Target, a DUF951 domain-containing protein from Chloroflexota: MSDIRVSRSKGPVALYLDDIVVLRKPHPCGGDTWRIVRLGADIGLRCVTCSRRVLVARASVERDIKRFVERGPLAPAD

Starting antibody Fv (each chain numbered sequentially; H: marks heavy, L: light, and target residues have no prefix): VH: QVQLQQPGAELVRPGASVKLSCKASGYTFTDYAINWFKQRPDQGLEWIGRIIPDDDLTHYNQKFKDKAILTVDRSSSTAYMQLSSLTSEDSAVYYCTREHFKHRYRIGLDYWGQGTSVTVSS VL: DVVMTQTPLSLPVSLGDQASISCRSSQTSETGNLNKYLHWYLQKPGQSPKLLIYKASNRYSGVPDRFSGSGSGTDFTLKISRVEAEDLGVYFCSQSYDLPITFGGGTKLEIK

Computed backbone of the complex, before any changes:
Amino acid sequence: MSDIRVSRSKGPVALYLDDIVVLRKPHPCGGDTWRIVRLGADIGLRCVTCSRRVLVARASVERDIKRFVERGPLAPAD
Amino acid sequence: QVQLQQPGAELVRPGASVKLSCKASGYTFTDYAINWFKQRPDQGLEWIGRIIPDDDLTHYNQKFKDKAILTVDRSSSTAYMQLSSLTSEDSAVYYCTREHFKHRYRIGLDYWGQGTSVTVSS
Amino acid sequence: DVVMTQTPLSLPVSLGDQASISCRSSQTSETGNLNKYLHWYLQKPGQSPKLLIYKASNRYSGVPDRFSGSGSGTDFTLKISRVEAEDLGVYFCSQSYDLPITFGGGTKLEIK
């Protein structure tokens, strides 16, 4: 009955520890580049410019990523 | 094959500026970041900064943020570093080197220019 | 900044000897192992550095198999099983985990 359609899922981008991301919203220090230092319902981010850490809701981070500069060691190969 | 071509030497006066070039060939310029390093004779390597050619994303060592400006010219596959307000402390060999940034695993700095020797003298 | 500490600073050898160089980082990664960010370079006199080992243990293209890298966490080792004249120069470890990218102070491999 459900053979008519192949199930497709369009999920949020997977995040990994030590990913380096550029976010659309700038940090107050003027930097926009962050390292992911915690995973969970909230994402821990450390600014690569000033080392300040913040926690941001996962959904917000997933929408705010402008690009990945680098993927962490546990991320799948391209 | 892969080359990063740098001029061999620059002689400059104190207080002046110099713009060092790094012409890339043998690979797709926009697939790799360009890093710049300073090395004084018989000393270690100091990272100055990195520029990513796709969008000019640039990060500086805080030590050099008022000394160096990194740019690229994608049409000529050339990276530039401008050093300003030169003093004798800026006399060194300056290297450009490429860094693969699009792959999950970084493989380090796999190709280096031959370096530009900058001499600042009155 | 991540500090990379190399020992020894000078390593006199005879040709054919085994050589061993140590590198320790002041910090590690979020996964507790800096190995994916740890690289080794050789700089011969008058030349630019050349990549030898990437990600702690992988030989770069064209590097002889007498070179091997090992280690994990914050402690890493480069070994040369049989030193040849072309191996002389200054060896550096480096970390690409955090900015600024940092190098160890170097280990000069030289003839006794």

All structures and effects on binding described here are computed predictions, not measurements.

## Trial 1

With the starting design as the template, what do L:Glu30→Asp in CDR-L1 and L:Tyr97→Phe in CDR-L3 do?

Result: The variant ranks far worse. In the template, L:Glu30 forms a salt bridge with Arg53, and L:Tyr97 hydrogen-bonds to Asp18. A shorter acid and a ring without its hydroxyl may weaken these links, but the variant cannot be placed reliably on the target.

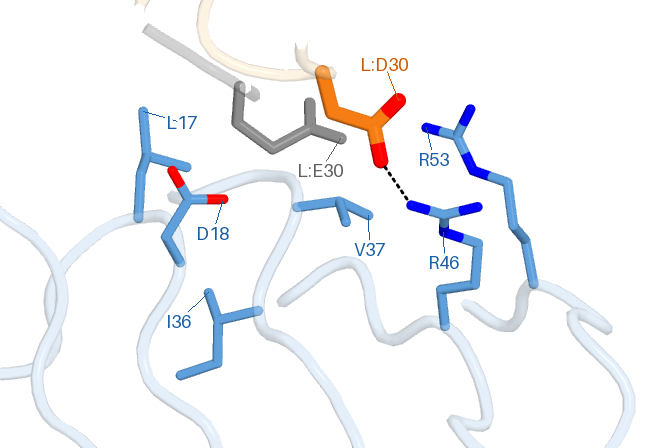
L:Glu30→Asp, with the old side chain gray, the new one orange, and target residues including Asp18, Val37 and Arg53 blue. Throughout, dashed lines are the polar contacts of just the one model drawn; the description keeps to bonds found in a majority of the models.

## Trial 2

How does the template respond to H:Leu57→Met in CDR-H2, with L:Ser29→Phe and L:Tyr37→Phe in CDR-L1?

Result: The combination is predicted to impair binding severely. Originally, L:Tyr37 rests against Pro73, while the other two residues only graze the target. The new binding mode is uncertain, so the contacts do not explain the loss.

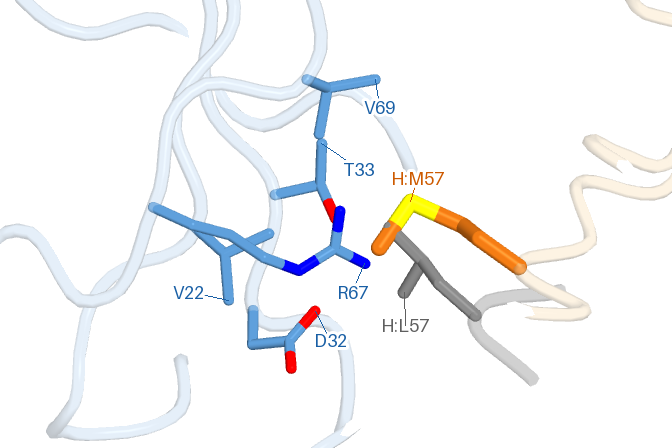
H:Leu57→Met near Val22, Thr33, Arg67 and Val69.

## Trial 3

What follows from L:Glu30→Phe together with L:Tyr97→His?

Result: This pair underperforms the template in silico. Phenylalanine cannot keep the salt bridge to Arg53, and histidine may not reproduce tyrosine's fit against Asp18 and Arg35. Both explanations are inferences, since no dependable model of the complex emerges.

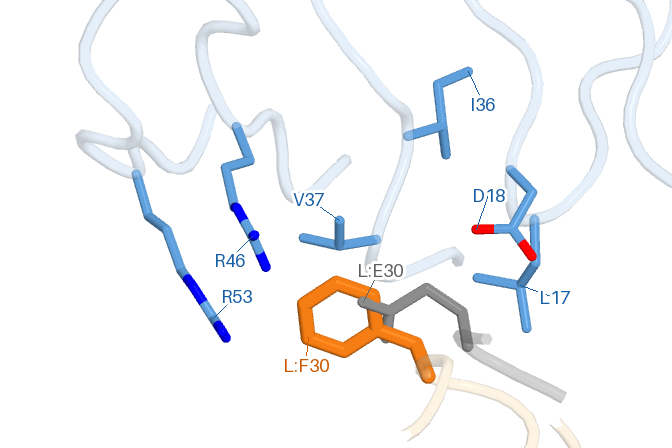
L:Glu30→Phe with Asp18, Val37 and Arg53.

## Trial 4

What is the effect of H:Arg50→Leu alone, in CDR-H2?

Result: It is predicted to be strongly deleterious. The arginine only brushes Val69, yet without it the binder has no clear placement. Direct contact does not account for this; the arginine may support the neighboring loops or the interface's charge balance.

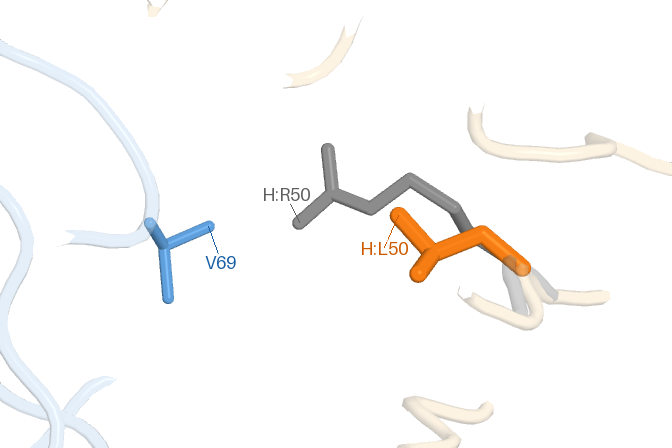
H:Arg50→Leu near Val69, with the variant overlaid on the earlier design's pose.

## Trial 5

How do L:Lys36→His in CDR-L1, and L:Tyr97→Trp and L:Leu99→Tyr in CDR-L3, fare together?

Result: The variant ranks far better and becomes the template. L:His36 keeps the contact with Pro73. L:Trp97, another aromatic donor, preserves the hydrogen bond to Asp18 and the contacts with Arg35. L:Tyr99 reaches Val48, whereas leucine had no stable partner. The larger CDR-L3 side chains may cover the target's strands better, outweighing H:Arg104's lost contacts with Ala75 and Pro76, but no single substitution can be credited.

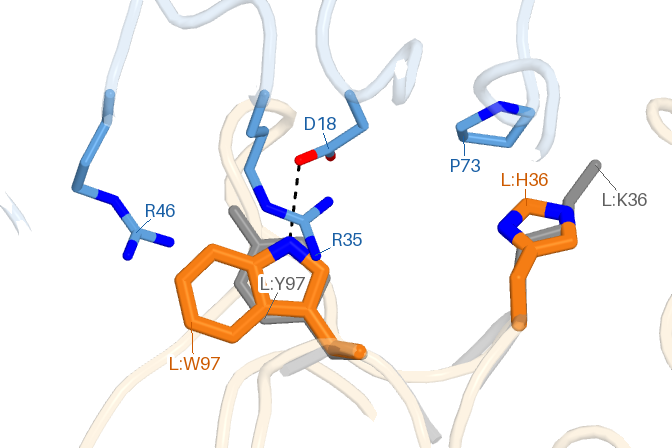
L:Tyr97→Trp and L:Lys36→His with Asp18, Arg35, Arg46 and Pro73.

## Trial 6

What happens with H:Leu57→Phe, the CDR-H3 substitution H:Arg106→Asn, and L:Tyr99→Leu?

Result: The design is predicted to bind much more weakly. The substitutions remove H:Arg106's salt bridge to Glu70 and the L:Tyr99 ring that meets Val48, while adding bulk beside Val22. Any of these could matter, and the new complex is too uncertain to distinguish them.

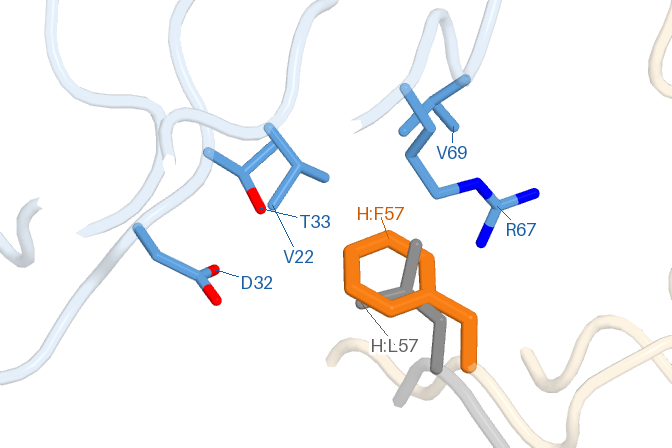
H:Leu57→Phe near Val22, Thr33, Arg67 and Val69.

## Trial 7

Where does a variant with H:Asp55→Phe in CDR-H2, H:Phe101→Tyr in CDR-H3 and L:Asp98→Glu in CDR-L3 rank?

Result: It ranks far worse than the template. H:Phe55 lies against Arg67 but cannot pair with its charge as aspartate does. L:Glu98 retains the salt bridge to Arg46, and H:Tyr101 remains peripheral. The lost charge pair is a plausible, though unisolated, cause. New hydrogen bonds from H:Arg104 to the target backbone do not compensate.

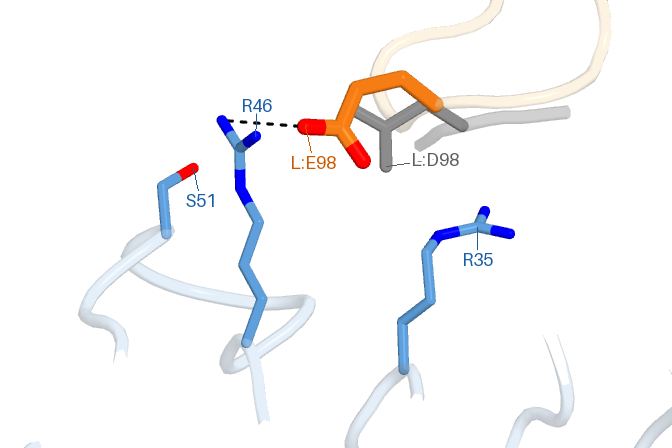
L:Asp98→Glu with Arg35, Arg46 and Ser51.

## Trial 8

What comes of removing hydroxyls through H:Tyr105→Phe in CDR-H3 and L:Tyr37→Phe?

Result: The pair is predicted to impair binding. H:Phe105 loses tyrosine's faint contact with Ala77, while L:Phe37 sits more closely against Asp18 and Pro73. A nonpolar ring beside aspartate may be unfavorable, but the contacts give no clear explanation.

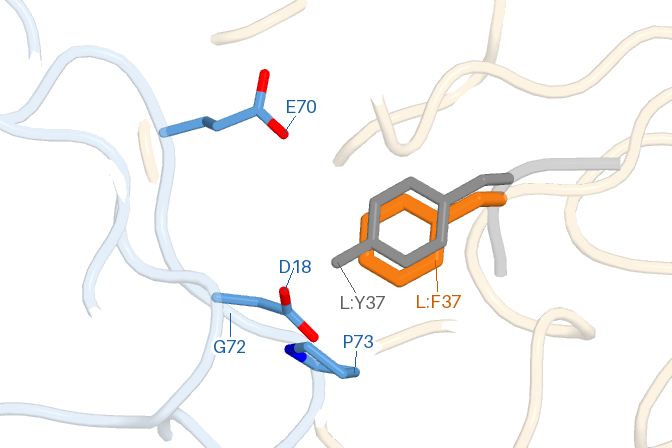
L:Tyr37→Phe among Asp18, Glu70, Gly72 and Pro73.

## Trial 9

How does H:Arg106→Leu perform on its own?

Result: It underperforms in silico. Arginine lies against Glu70 and forms a salt bridge with it, whereas leucine scarcely reaches it. Contacts appear elsewhere, including H:His59 with Val48, but apparently cannot replace a long, positive side chain facing this acid.

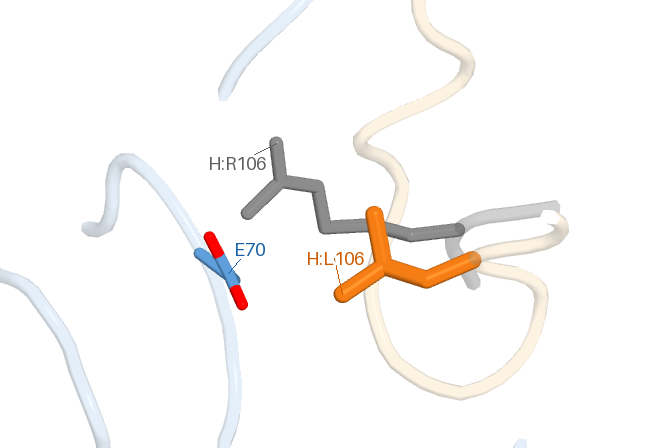
H:Arg106→Leu beside Glu70.

## Trial 10

What do H:Ile52→Phe in CDR-H2 and H:His103→Lys in CDR-H3 do together?

Result: They are predicted to improve binding, and both enter the template. H:Phe52 packs against Arg67 and Val69, which isoleucine only skims, suggesting that the ring fills a gap. H:Lys103 trades histidine's contacts with Glu70 and Arg71 for one with the acidic Asp78. Their contributions cannot be separated here.

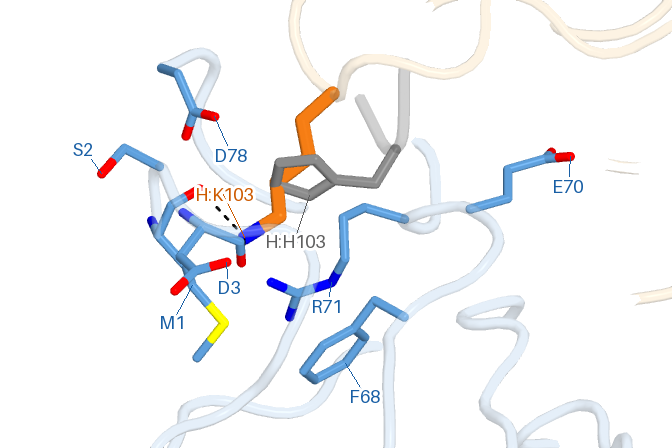
H:His103→Lys with Glu70, Arg71 and Asp78.

## Trial 11

What is predicted for L:Ile101→Tyr in CDR-L3?

Result: The variant outperforms the template in silico and replaces it. Neither side chain makes a lasting target contact, so the benefit is probably indirect, perhaps through the positioning of CDR-H3. There, H:Phe101 now packs against Val69 and Glu70, and H:Lys103 gains a hydrogen bond to the Gly72 backbone. H:Arg106 loses its packing against Glu70 but keeps the salt bridge.

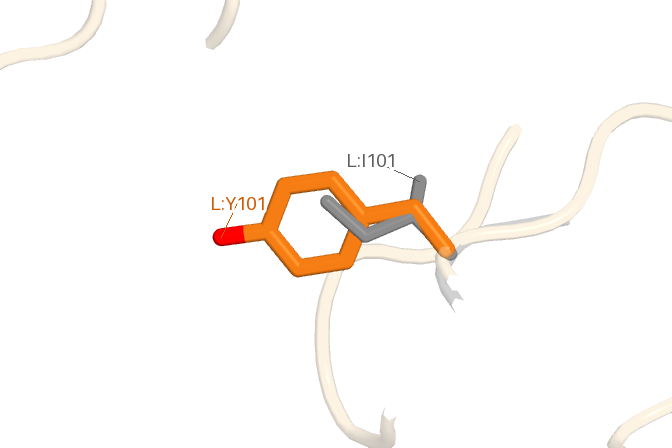
L:Ile101→Tyr, with no target residue close enough to be drawn.

## Trial 12

How does H:Phe52→Met compare with the template?

Result: It is predicted to bind more weakly. Methionine loses Arg67 and only grazes Val69. The newly gained contacts of H:Phe101 and H:Lys103 also disappear, although H:Arg50 acquires a salt bridge to Glu70. A broad, rigid ring seems to suit this patch better than a flexible chain.

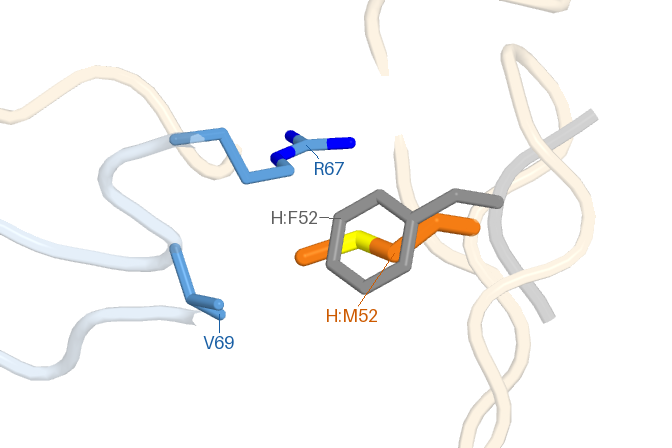
H:Phe52→Met beside Arg67 and Val69.

## Trial 13

What is the effect of enlarging side chains with H:Leu57→Phe and L:Tyr37→Trp?

Result: The variant ranks worse. H:Phe57 adds Val69 to leucine's contacts with Val22 and Arg67, and L:Trp37 presses against Asp18 and Pro73 while hydrogen-bonding to Glu70. However, H:Phe52 loses its packing with Arg67, H:Phe101 with Glu70, and L:Tyr99 with Ile20. The local gains may come at the expense of the overall fit.

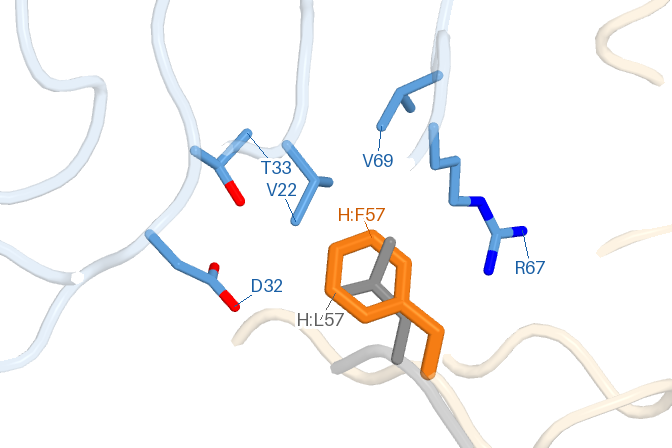
H:Leu57→Phe with Val22, Arg67 and Val69.

## Trial 14

How does L:Tyr37→Phe fare alongside L:Tyr99→Gly?

Result: Together they are predicted to be deleterious. L:Phe37 makes firmer contact with Pro73, but glycine gives up L:Tyr99's packing against Ile20 and Val48. Uncovering this hydrophobic patch probably contributes, though either substitution could carry a cost.

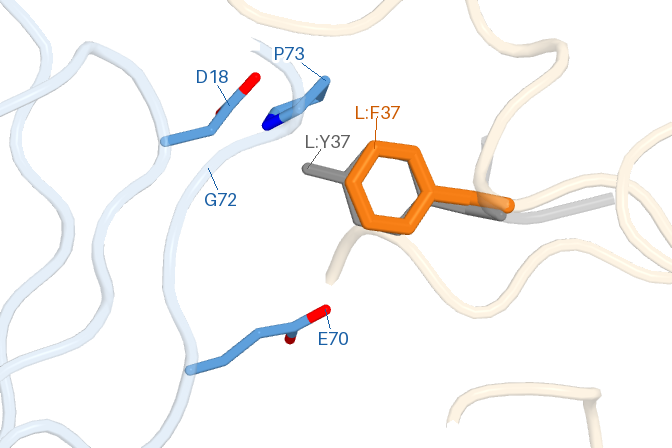
L:Tyr37→Phe near Asp18, Glu70, Gly72 and Pro73.

## Trial 15

What follows from H:Phe52→Ile with L:His36→Ala?

Result: Weaker binding is predicted. Both smaller side chains keep only marginal contact, H:Ile52 with Arg67 and Val69, and L:Ala36 with Pro73. H:Phe101's packing and H:Lys103's bond to Gly72 vanish as in trial 12, suggesting that H:Phe52 helps seat CDR-H3.

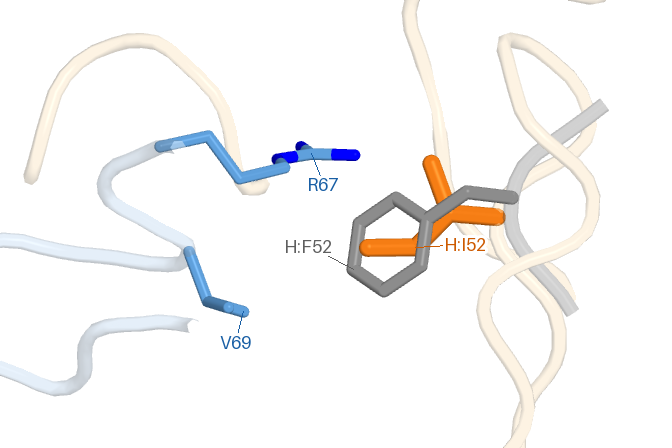
H:Phe52→Ile beside Arg67 and Val69.

## Trial 16

What happens when H:Asp54→Asn in CDR-H2 and L:Ser29→Lys make the binder more positive?

Result: The design underperforms in silico. H:Asn54 loses aspartate's hydrogen bond to the Ser2 backbone, perhaps because an amide is a weaker acceptor. L:Lys29 finds no stable partner, although serine lies near Asp18. New salt bridges form elsewhere, but packing by H:Phe52 and H:Phe101 diminishes.

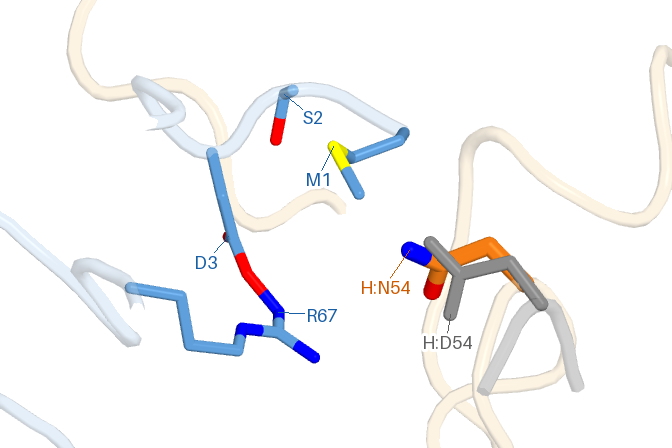
H:Asp54→Asn with Met1, Ser2, Asp3 and Arg67.

## Trial 17

How does the template respond to H:Lys103→Ile?

Result: The substitution is predicted to impair binding greatly. H:Lys103 hydrogen-bonds to the backbone of Gly72, Pro73 and Ala75. Isoleucine has no side-chain donor and rests against Arg71 instead. H:Phe101 also loses its packing, and L:Tyr99 its contact with Ile20, suggesting that the lysine steadies the wider interface.

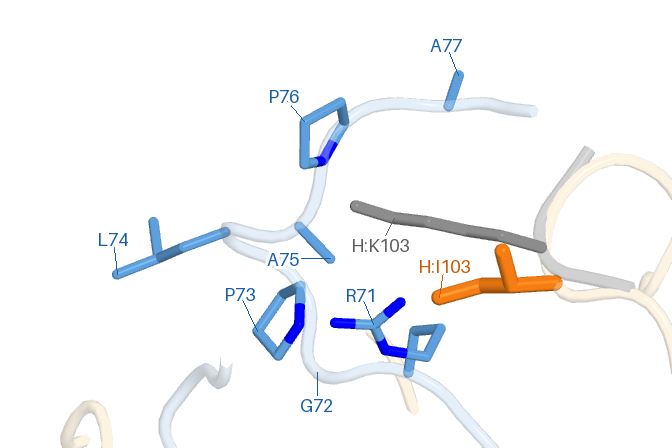
H:Lys103→Ile with Arg71, Gly72, Pro73 and Ala75.

## What the predictions favor

The best design is the template from trial 11, which ranks far better than the start. It carries H:Ile52→Phe, H:His103→Lys, L:Lys36→His, L:Tyr97→Trp, L:Leu99→Tyr and L:Ile101→Tyr.

Its sequence: VH: QVQLQQPGAELVRPGASVKLSCKASGYTFTDYAINWFKQRPDQGLEWIGRIFPDDDLTHYNQKFKDKAILTVDRSSSTAYMQLSSLTSEDSAVYYCTREHFKKRYRIGLDYWGQGTSVTVSS VL: DVVMTQTPLSLPVSLGDQASISCRSSQTSETGNLNHYLHWYLQKPGQSPKLLIYKASNRYSGVPDRFSGSGSGTDFTLKISRVEAEDLGVYFCSQSWDYPYTFGGGTKLEIK

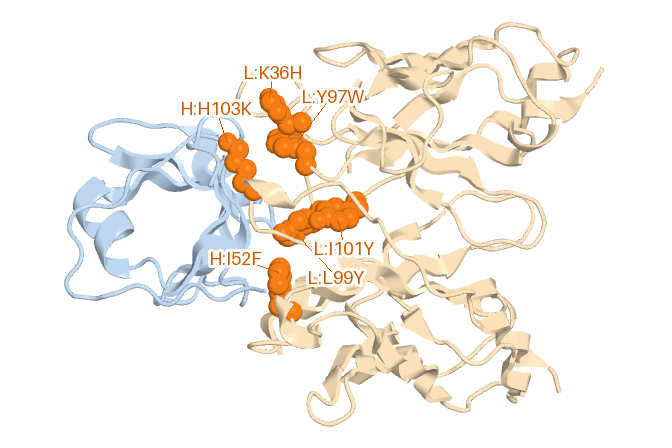
The final complex, with the target pale blue, the binder pale orange, and side chains that differ from the start as orange spheres.

Against the target's strands, the predictions favor aromatic side chains: H:Phe52 on Arg67 and Val69, H:Phe101 on Val69 and Glu70, L:Trp97 on Asp18 and Arg35, and L:Tyr99 on Ile20 and Val48. L:Tyr101 appears to help indirectly.

They also favor matched polar partners. H:Lys103 bonds to the backbone of the target's C-terminal loop, H:Arg106 pairs with Glu70, H:Asp55 with Arg67, and L:Asp98 with Arg35 and Arg46.

Single substitutions argue against aliphatic replacements for H:Arg50, H:Lys103 or H:Arg106, and against removing the H:Phe52 ring. Changes at H:Asp54, H:Asp55, H:Leu57, L:Ser29, L:Glu30 and L:Tyr37 also rank worse, but appear only in combinations, so that warning is less certain. Overall, the predictions favor keeping the charge pairs, backbone hydrogen bonds and ring packing intact over adding local contacts that disturb them.